# Side-chain chemistry at a nanobody interface with a DUF4362 protein

A binding site that mixes small hydrophobic side chains with charged ones poses a chemical problem: a partner must cover the nonpolar surface without stripping water from charges it cannot compensate. The DUF4362 domain-containing protein of Bacillus weihaiensis presents such a site, built from β-strands and adjoining loops. All structures and binding outcomes described here are computed predictions, and none comes from an experiment.

Target sequence: MNENELSRGVSSDFIPSVEDIVDSHGDIRNLETFFTYLEKVSEKVPETIRVVKYTTEGAPIIHDLAYDGENHIISTIDSTRDEFGQGDISRAICKSIEKEEMVDRTDYSLSGCDVVEHDRLILVEWE

Starting nanobody: DVQLVESGGGLVQPGGSLRLSCAASESLSSRDLMAWYRQGPGEQRELVAVITSDGETAYADSVKGRFTISRDNAKNMVYLLMSNLRPEDTAVYYCNRFTGGPWGQGTQVTVSS

The two are predicted to dock like this:
Amino acid sequence: MNENELSRGVSSDFIPSVEDIVDSHGDIRNLETFFTYLEKVSEKVPETIRVVKYTTEGAPIIHDLAYDGENHIISTIDSTRDEFGQGDISRAICKSIEKEEMVDRTDYSLSGCDVVEHDRLILVEWE
Amino acid sequence: DVQLVESGGGLVQPGGSLRLSCAASESLSSRDLMAWYRQGPGEQRELVAVITSDGETAYADSVKGRFTISRDNAKNMVYLLMSNLRPEDTAVYYCNRFTGGPWGQGTQVTVSS
């Protein structure tokens, strides 16, 4: 009987922590935590955040950003709960977070990553 | 906080190998990312390698394929196996938690032709 295996495989619905940044298709909770993180990076203070996004099917994609207080950001993208994707954990060493201001939004992206798939948007802040 | 002591450095010829060791004074946390850094003369400290508690790794481009980070949680040790060493690998090597903590004295690696 594989009830135990089924339980282990699906009983862990992912629930973001109270401090996690959660991007529900553009509705972002704890956005101020992201700005505090950017401030810590500018001050060269180590800090880690988690940004949770959802696929169109509702699977969480978990993006951890760990800053070491020097000039390195470890970007970890956990897609293991996305049954329609590759379902893996991908990790890169990145140099910076870049800000691009536009008329109606500001984009925040990773830059200088040794795995190019991590050179991508973290968040979009709408005006 | 946790004290980390680096050892195993020395003088080595190009193409040689060294194994660095990092001894932790307390048990390393299951959530700690552990890392090796290095600082060459007049340079900023740069990340060399990182390892998770479950053994996942990442490496700087300059050392990929030549260096291997590992950890032994039972012994509270982190290691860096350096192979095919080059003069540009000359630096003081430091072990630390990726997200901060006091720096140790490091261990000098000198690669001299």

Numbering is sequential along each chain, without an antibody scheme. In the starting model, binder Phe98, in the third complementarity-determining region (CDR3), lies against target Ala66, Tyr67, Asp68, His72 and Ile74. From CDR2, Val50, Glu56 and Ala58 meet target Ile74, Arg91 and Ile93, respectively. Every mutation is in the binder, and each mutant is built from and compared with the current lead, initially the starting nanobody.

## CDR2 and CDR3 against the target strands

Alanine 58 to leucine, with threonine 99 to glycine, gives a large predicted gain, and this mutant becomes the current lead. Where Ala58 reaches only target Ile93, Leu58 spans target Ile74, Arg91 and Ile93. Position 99 only grazes the target before and after. Broader nonpolar coverage is a plausible explanation, although the backbone freedom of glycine may also contribute.

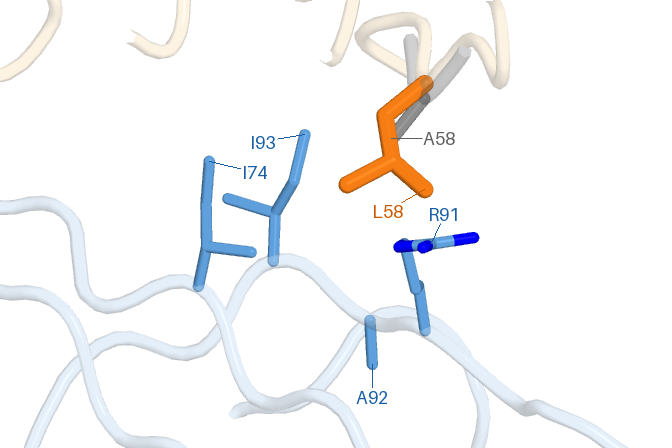
Alanine 58 to leucine beside target Ile74, Arg91, Ala92 and Ile93, with the old side chain gray, the new one orange and target residues blue. Throughout, dashed lines are the polar contacts of just the one model drawn; the discussion ignores those that don't recur across predictions.

Glutamate 56 to tryptophan, with phenylalanine 98 to asparagine, makes a far poorer predicted binder. In the current lead, Glu56 rests on target Arg91, while Phe98 covers the patch from target Ala66 to Ile74. The mutant cannot be placed reliably, so its contacts are unknown, but a small amide seems unlikely to replace the ring's surface.

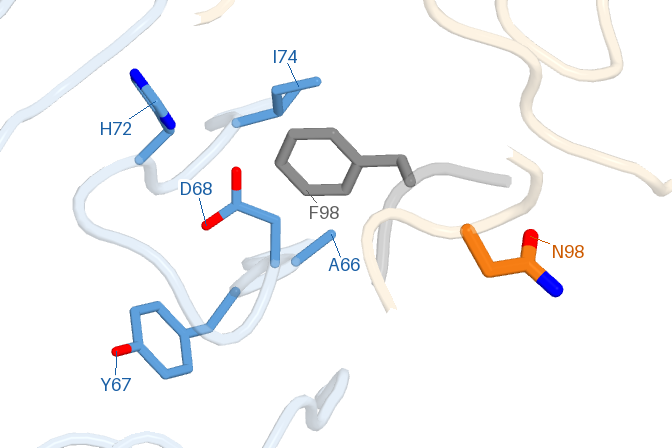
Phenylalanine 98 to asparagine, overlaid on the earlier pose, near target Ala66, Asp68 and Ile74.

With glutamate 56 to glutamine and phenylalanine 98 to histidine, predicted affinity decreases sharply. No dependable binding geometry emerges. Glutamine removes a negative charge beside target Arg91, and histidine offers target Ala66 and Ile74 a smaller, more polar ring; either could matter.

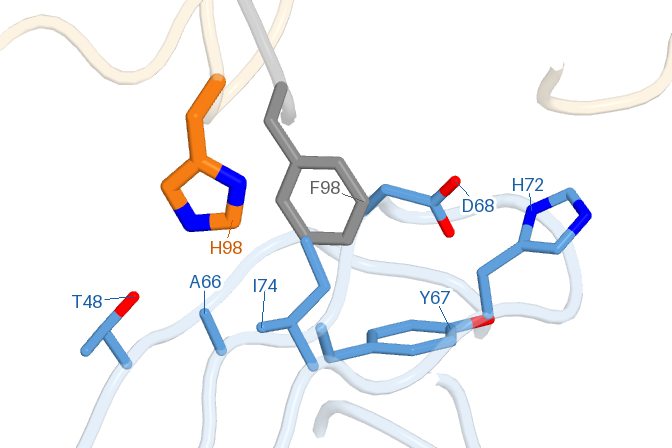
Phenylalanine 98 to histidine, overlaid on the earlier pose, near target Ala66, Asp68 and Ile74.

The mutant combining leucine 58 to tyrosine and phenylalanine 98 to proline comes out far behind in the prediction. Both original side chains touch target Ile74, and without them the model settles on no clear complex. Proline may also distort CDR3 by restricting its backbone.

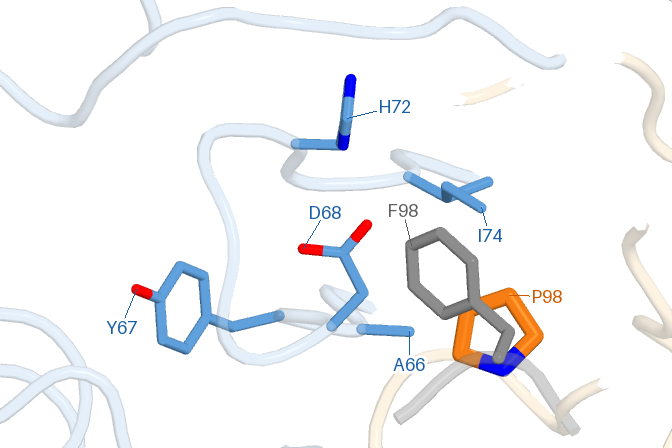
Phenylalanine 98 to proline, with target Ala66, Tyr67, Asp68, His72 and Ile74.

A large predicted loss follows leucine 58 to methionine with phenylalanine 98 to leucine. Both replacements remain hydrophobic, yet the nanobody's placement becomes uncertain. This suggests that the surface around target Ile74 selects for shape as well as nonpolar character.

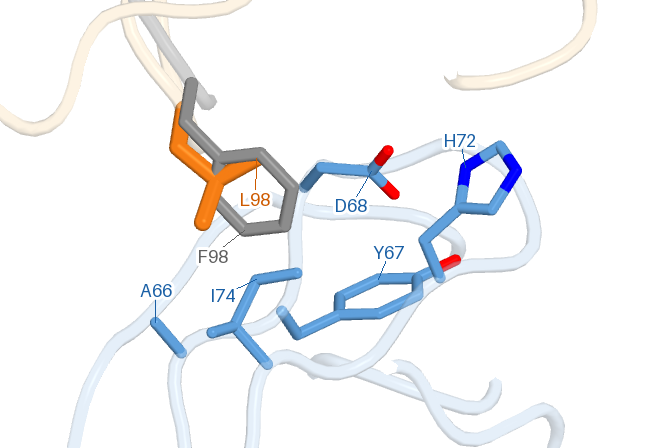
Phenylalanine 98 to leucine, with target Ala66, Asp68 and Ile74.

## CDR1, CDR2 and the surface around target Arg91

Leucine 33 to proline, with leucine 58 to arginine, yields a much poorer predicted binder. In the current lead, Leu33 of CDR1 brushes target Ala66 and Leu58 lies against target Arg91. The mutant has no trustworthy pose; proline might disturb the backbone, or arginine might fit badly beside the target's own arginine.

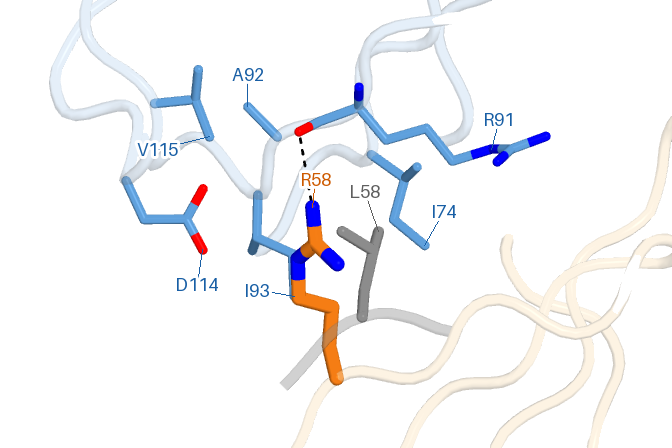
Leucine 58 to arginine, with target Ile74, Arg91, Ile93 and Asp114.

With leucine 28 to isoleucine and threonine 52 to phenylalanine, predicted affinity increases, and both mutations enter the current lead. Thr52 scarcely reaches target Arg91, whereas Phe52 rests on both target Ile74 and Arg91. Binder Asp54 also gains a salt bridge to that arginine. Position 28 makes no lasting contact in either form, so the ring is the likelier contributor, though it is not tested alone.

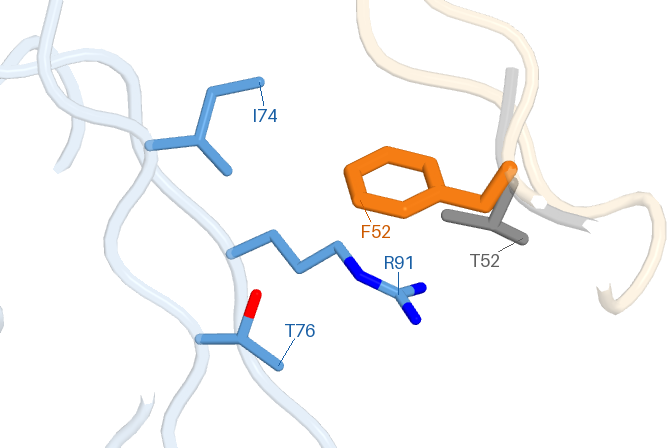
Threonine 52 to phenylalanine, with target Ile74, Thr76 and Arg91.

Valine 50 to alanine, with tyrosine 59 to lysine, leaves predicted affinity about the same, and neither is kept. The shorter Ala50 largely withdraws from target Ile74, while position 59 stays at the fringe of target Ile93 and Asp114. Binder Phe98 picks up contact with target His72, which may offset the lost packing.

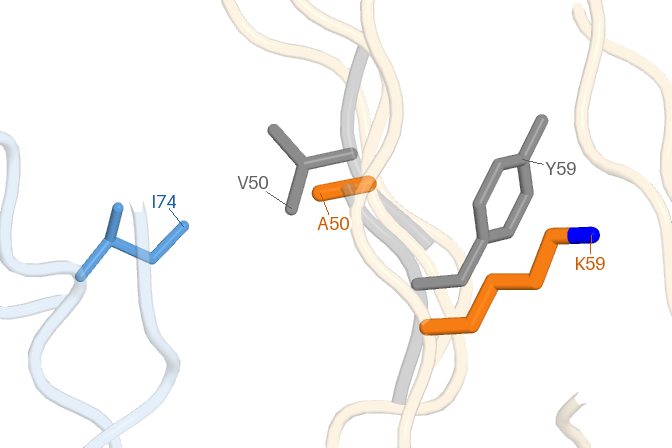
Tyrosine 59 to lysine and valine 50 to alanine, with target Ile74.

Glutamate 56 to arginine, with tyrosine 59 to leucine, brings a large predicted loss. Glu56 touches target Arg91 only lightly in the current lead, but Arg56 places a second positive charge close to it. The marginal contacts of position 59 are unchanged, making repulsion the more evident explanation.

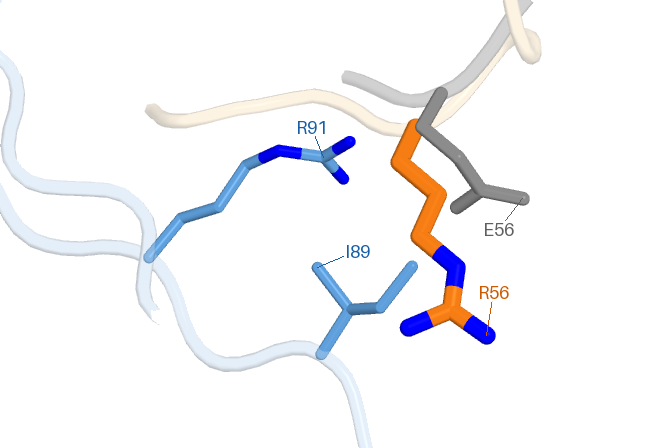
Glutamate 56 to arginine, with target Ile89 and Arg91.

Leucine 58 to lysine, with phenylalanine 98 to tyrosine, comes out roughly level in the prediction, so the current lead stands. Lys58 gives up target Ile74 but hydrogen-bonds to the backbone of target Arg91 and forms a salt bridge with target Asp114. Binder Glu56 also pairs with that arginine. Tyr98 retains packing on target Ala66, Asp68 and Ile74 and adds hydrogen bonds to the target backbone at Ala66, His72 and Ile74. These polar bonds may only repay the cost of shedding water and some packing.

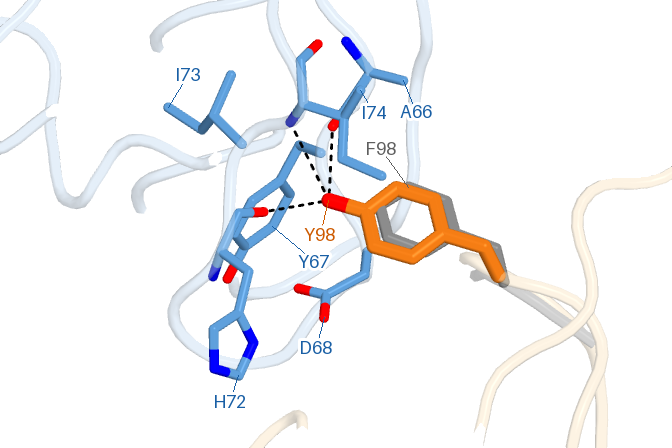
Phenylalanine 98 to tyrosine, with target Ala66, Asp68, His72 and Ile74.

For valine 50 to tyrosine with phenylalanine 52 to isoleucine, predicted affinity decreases steeply. Both original residues lie on target Ile74, and the mutant yields no reliable arrangement. Tyrosine may be too bulky for the space that valine occupies, while isoleucine lacks a flat face to set against target Arg91.

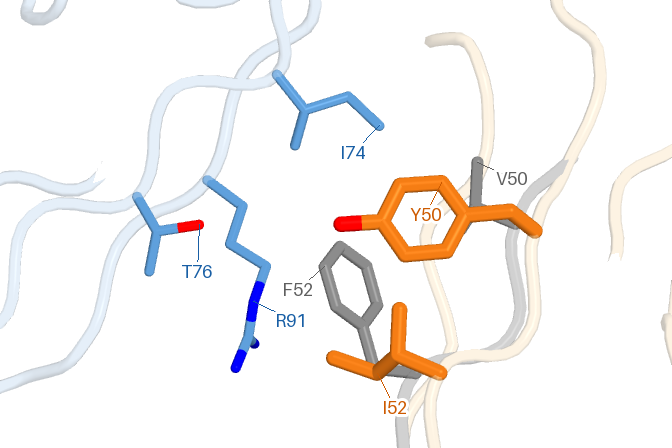
Phenylalanine 52 to isoleucine and valine 50 to tyrosine, with target Ile74, Thr76 and Arg91.

Leucine 58 to isoleucine, with glycine 99 to histidine, makes a poorer predicted binder. Ile58 keeps target Ile74, Arg91 and Ile93 but misses target Ala92, which Leu58 reaches in the current lead. His99 hydrogen-bonds to target Thr48, while binder Phe98 loses target Tyr67. A side chain at position 99 may shift the neighbouring ring, although the altered branching at 58 could also be responsible.

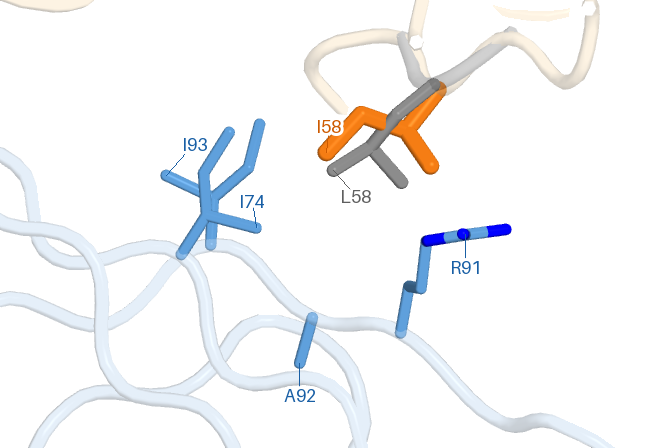
Leucine 58 to isoleucine, with target Ile74, Arg91, Ala92 and Ile93.

## The three loops around target Ala66 and Ile74

Arginine 31 to lysine, with leucine 33 to tryptophan, comes out ahead in the prediction and becomes the current lead. Neither original residue holds a steady contact, and Lys31 also makes none. Trp33, however, reaches target Ala66 and Ile74. Its broad indole probably helps by bringing CDR1 onto the nonpolar patch shared by the other loops.

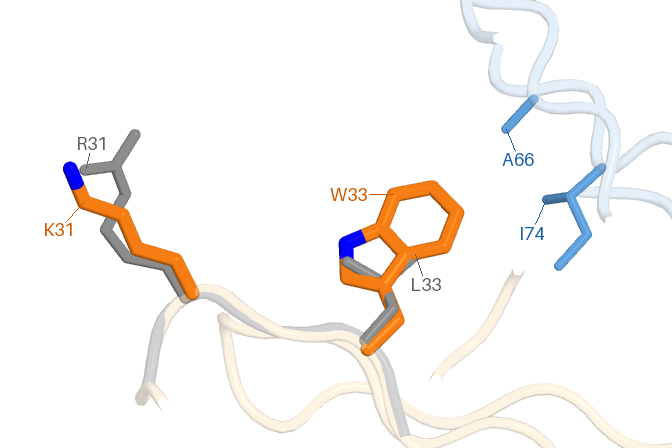
Leucine 33 to tryptophan and arginine 31 to lysine, with target Ala66 and Ile74.

Phenylalanine 52 to leucine, with phenylalanine 98 to glycine, produces a large predicted loss. Leu52 keeps target Arg91 but loses target Ile74, and Gly98 merely skims the surface. Binder Val50 also leaves that isoleucine, suggesting that removing both rings loosens the surrounding packing.

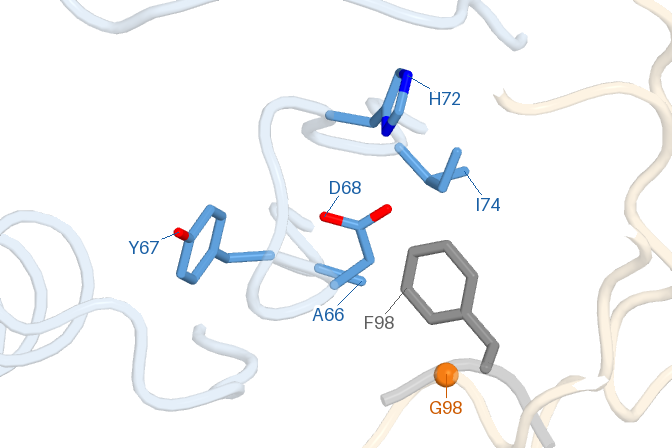
Phenylalanine 98 to glycine, with target Ala66, Tyr67, Asp68 and Ile74.

With phenylalanine 98 to arginine and glycine 99 to valine, the mutant falls far behind in the prediction. Arg98 finds no stable contact in place of the ring's, Val99 only brushes target Pro46 and Thr48, and binder Val50 loses target Ile74. The nearby negative charge of target Asp68 is apparently insufficient to hold the arginine.

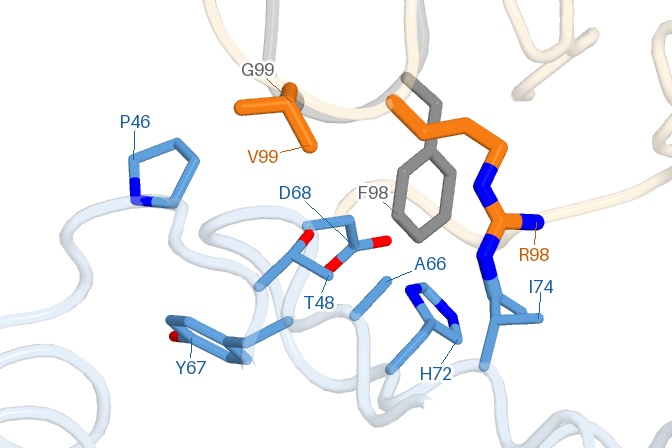
Phenylalanine 98 to arginine and glycine 99 to valine, with target Pro46, Thr48, Asp68 and Ile74.

After valine 50 to leucine and leucine 58 to glycine, predicted affinity decreases. Leu50 still meets target Ile74, but Gly58 forfeits the packing across target Ile74, Arg91 and Ile93. A salt bridge gained between binder Lys64 and target Asp114 seems not to make up the difference.

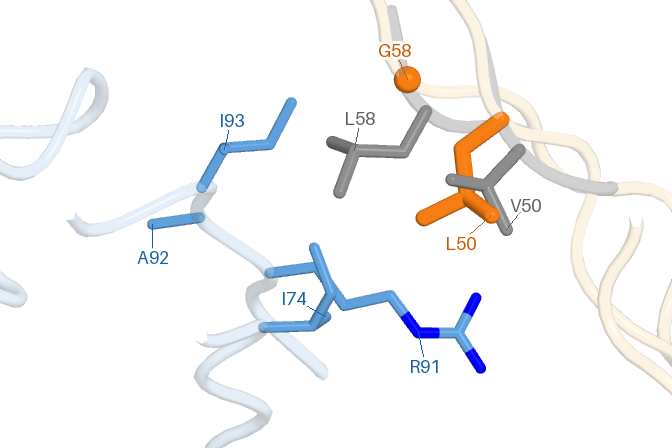
Leucine 58 to glycine and valine 50 to leucine, with target Ile74, Arg91 and Ile93.

Phenylalanine 52 to tyrosine, with phenylalanine 98 to alanine, gives a far poorer predicted binder. Tyr52 retains only target Arg91, and Ala98 has no persistent contact. Binder Trp33 leaves target Ala66, while binder Val50 and Leu58 leave target Ile74, as though these side chains depend on their neighbours for position.

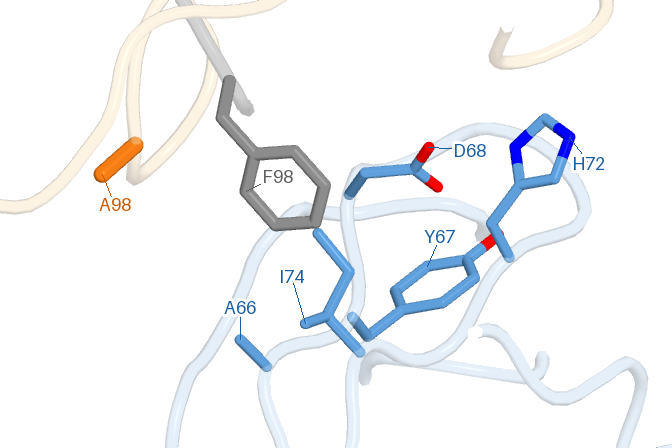
Phenylalanine 98 to alanine, with target Ala66, Asp68 and Ile74.

Glutamate 56 to leucine, with leucine 58 to phenylalanine, results in a large predicted loss. Leu56 stays at the edge of target Arg91 without offering a complementary charge. Phe58 lies on target Ala92, Ile93 and Asp114, away from target Ile74 and Arg91, and binder Val50 also loses Ile74. The ring may fit poorly where leucine sits.

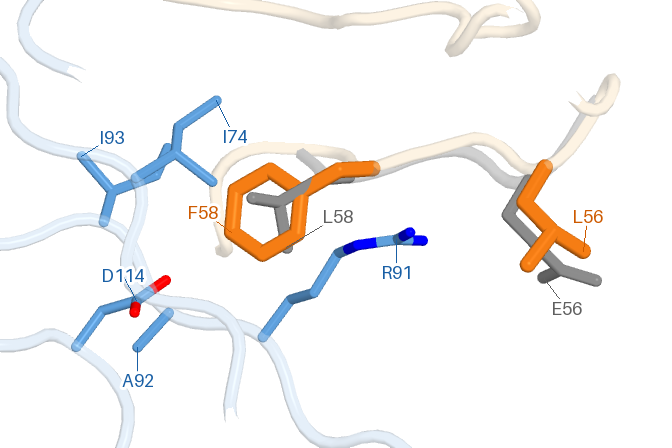
Leucine 58 to phenylalanine and glutamate 56 to leucine, with target Ile74, Arg91, Ile93 and Asp114.

Tryptophan 33 to tyrosine, with phenylalanine 98 to isoleucine, comes out behind in the prediction. Tyr33 makes no steady contact, and Ile98 keeps target Asp68 and Ile74 but not Ala66 or Tyr67. Binder Val50 and Leu58 also lose target Ile74. The smaller pair appears unable to cover the same patch.

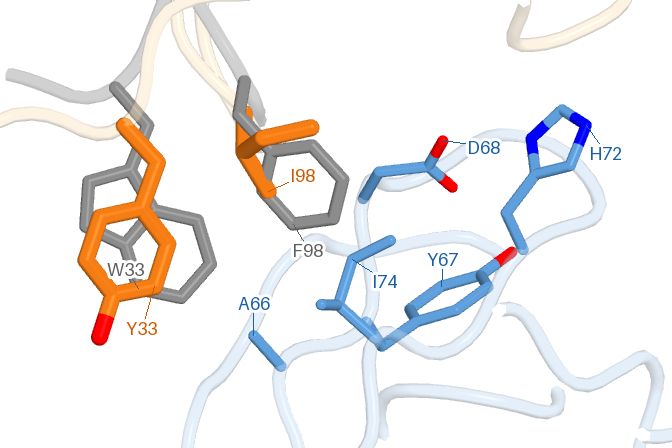
Phenylalanine 98 to isoleucine and tryptophan 33 to tyrosine, with target Ala66, Asp68 and Ile74.

## The assembled interface

The best design overall, a far better predicted binder than the start, carries Ile28, Lys31, Trp33, Phe52, Leu58 and Gly99.

Its sequence: DVQLVESGGGLVQPGGSLRLSCAASESISSKDWMAWYRQGPGEQRELVAVIFSDGETLYADSVKGRFTISRDNAKNMVYLLMSNLRPEDTAVYYCNRFGGGPWGQGTQVTVSS

The complex is modelled with confidence and extends into the nanobody framework. Binder Tyr37 hydrogen-bonds to target Asp68, binder Gln44 to target Asn71, and binder Leu47 makes a backbone hydrogen bond with target His72. Binder Trp103 rests against target Glu70.

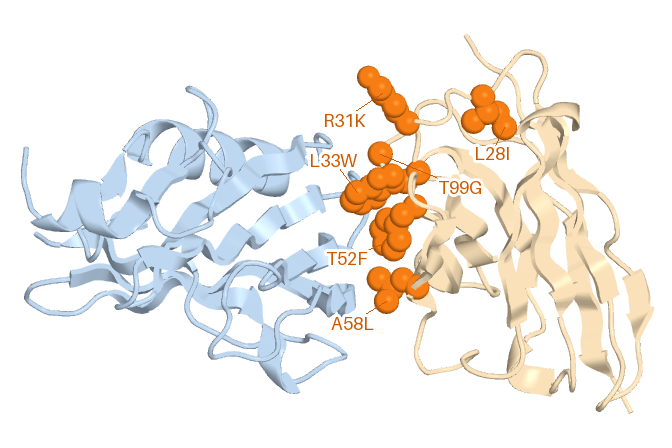
The whole final complex, with the target pale blue, the binder pale orange and side chains that differ from the start as orange spheres.

The predictions favor a binder that surrounds target Ile74 with nonpolar side chains from all three loops: tryptophan at 33, a compact residue such as valine at 50, phenylalanine at 52 and leucine at 58. Position 98 appears to need a six-membered aromatic ring, since only the tyrosine replacement, paired with lysine at 58, holds level. Glycine at 99 and glutamate at 56, near target Arg91, are the favored neighbours.

The predictions disfavor small, aliphatic or charged residues at 98, glycine or aromatic rings at 58, and positive charge at 56. Because the mutations come in pairs, these preferences remain inferences. Taken together, they favor continuous, well-fitted packing over extra hydrogen bonds or salt bridges gained at its expense.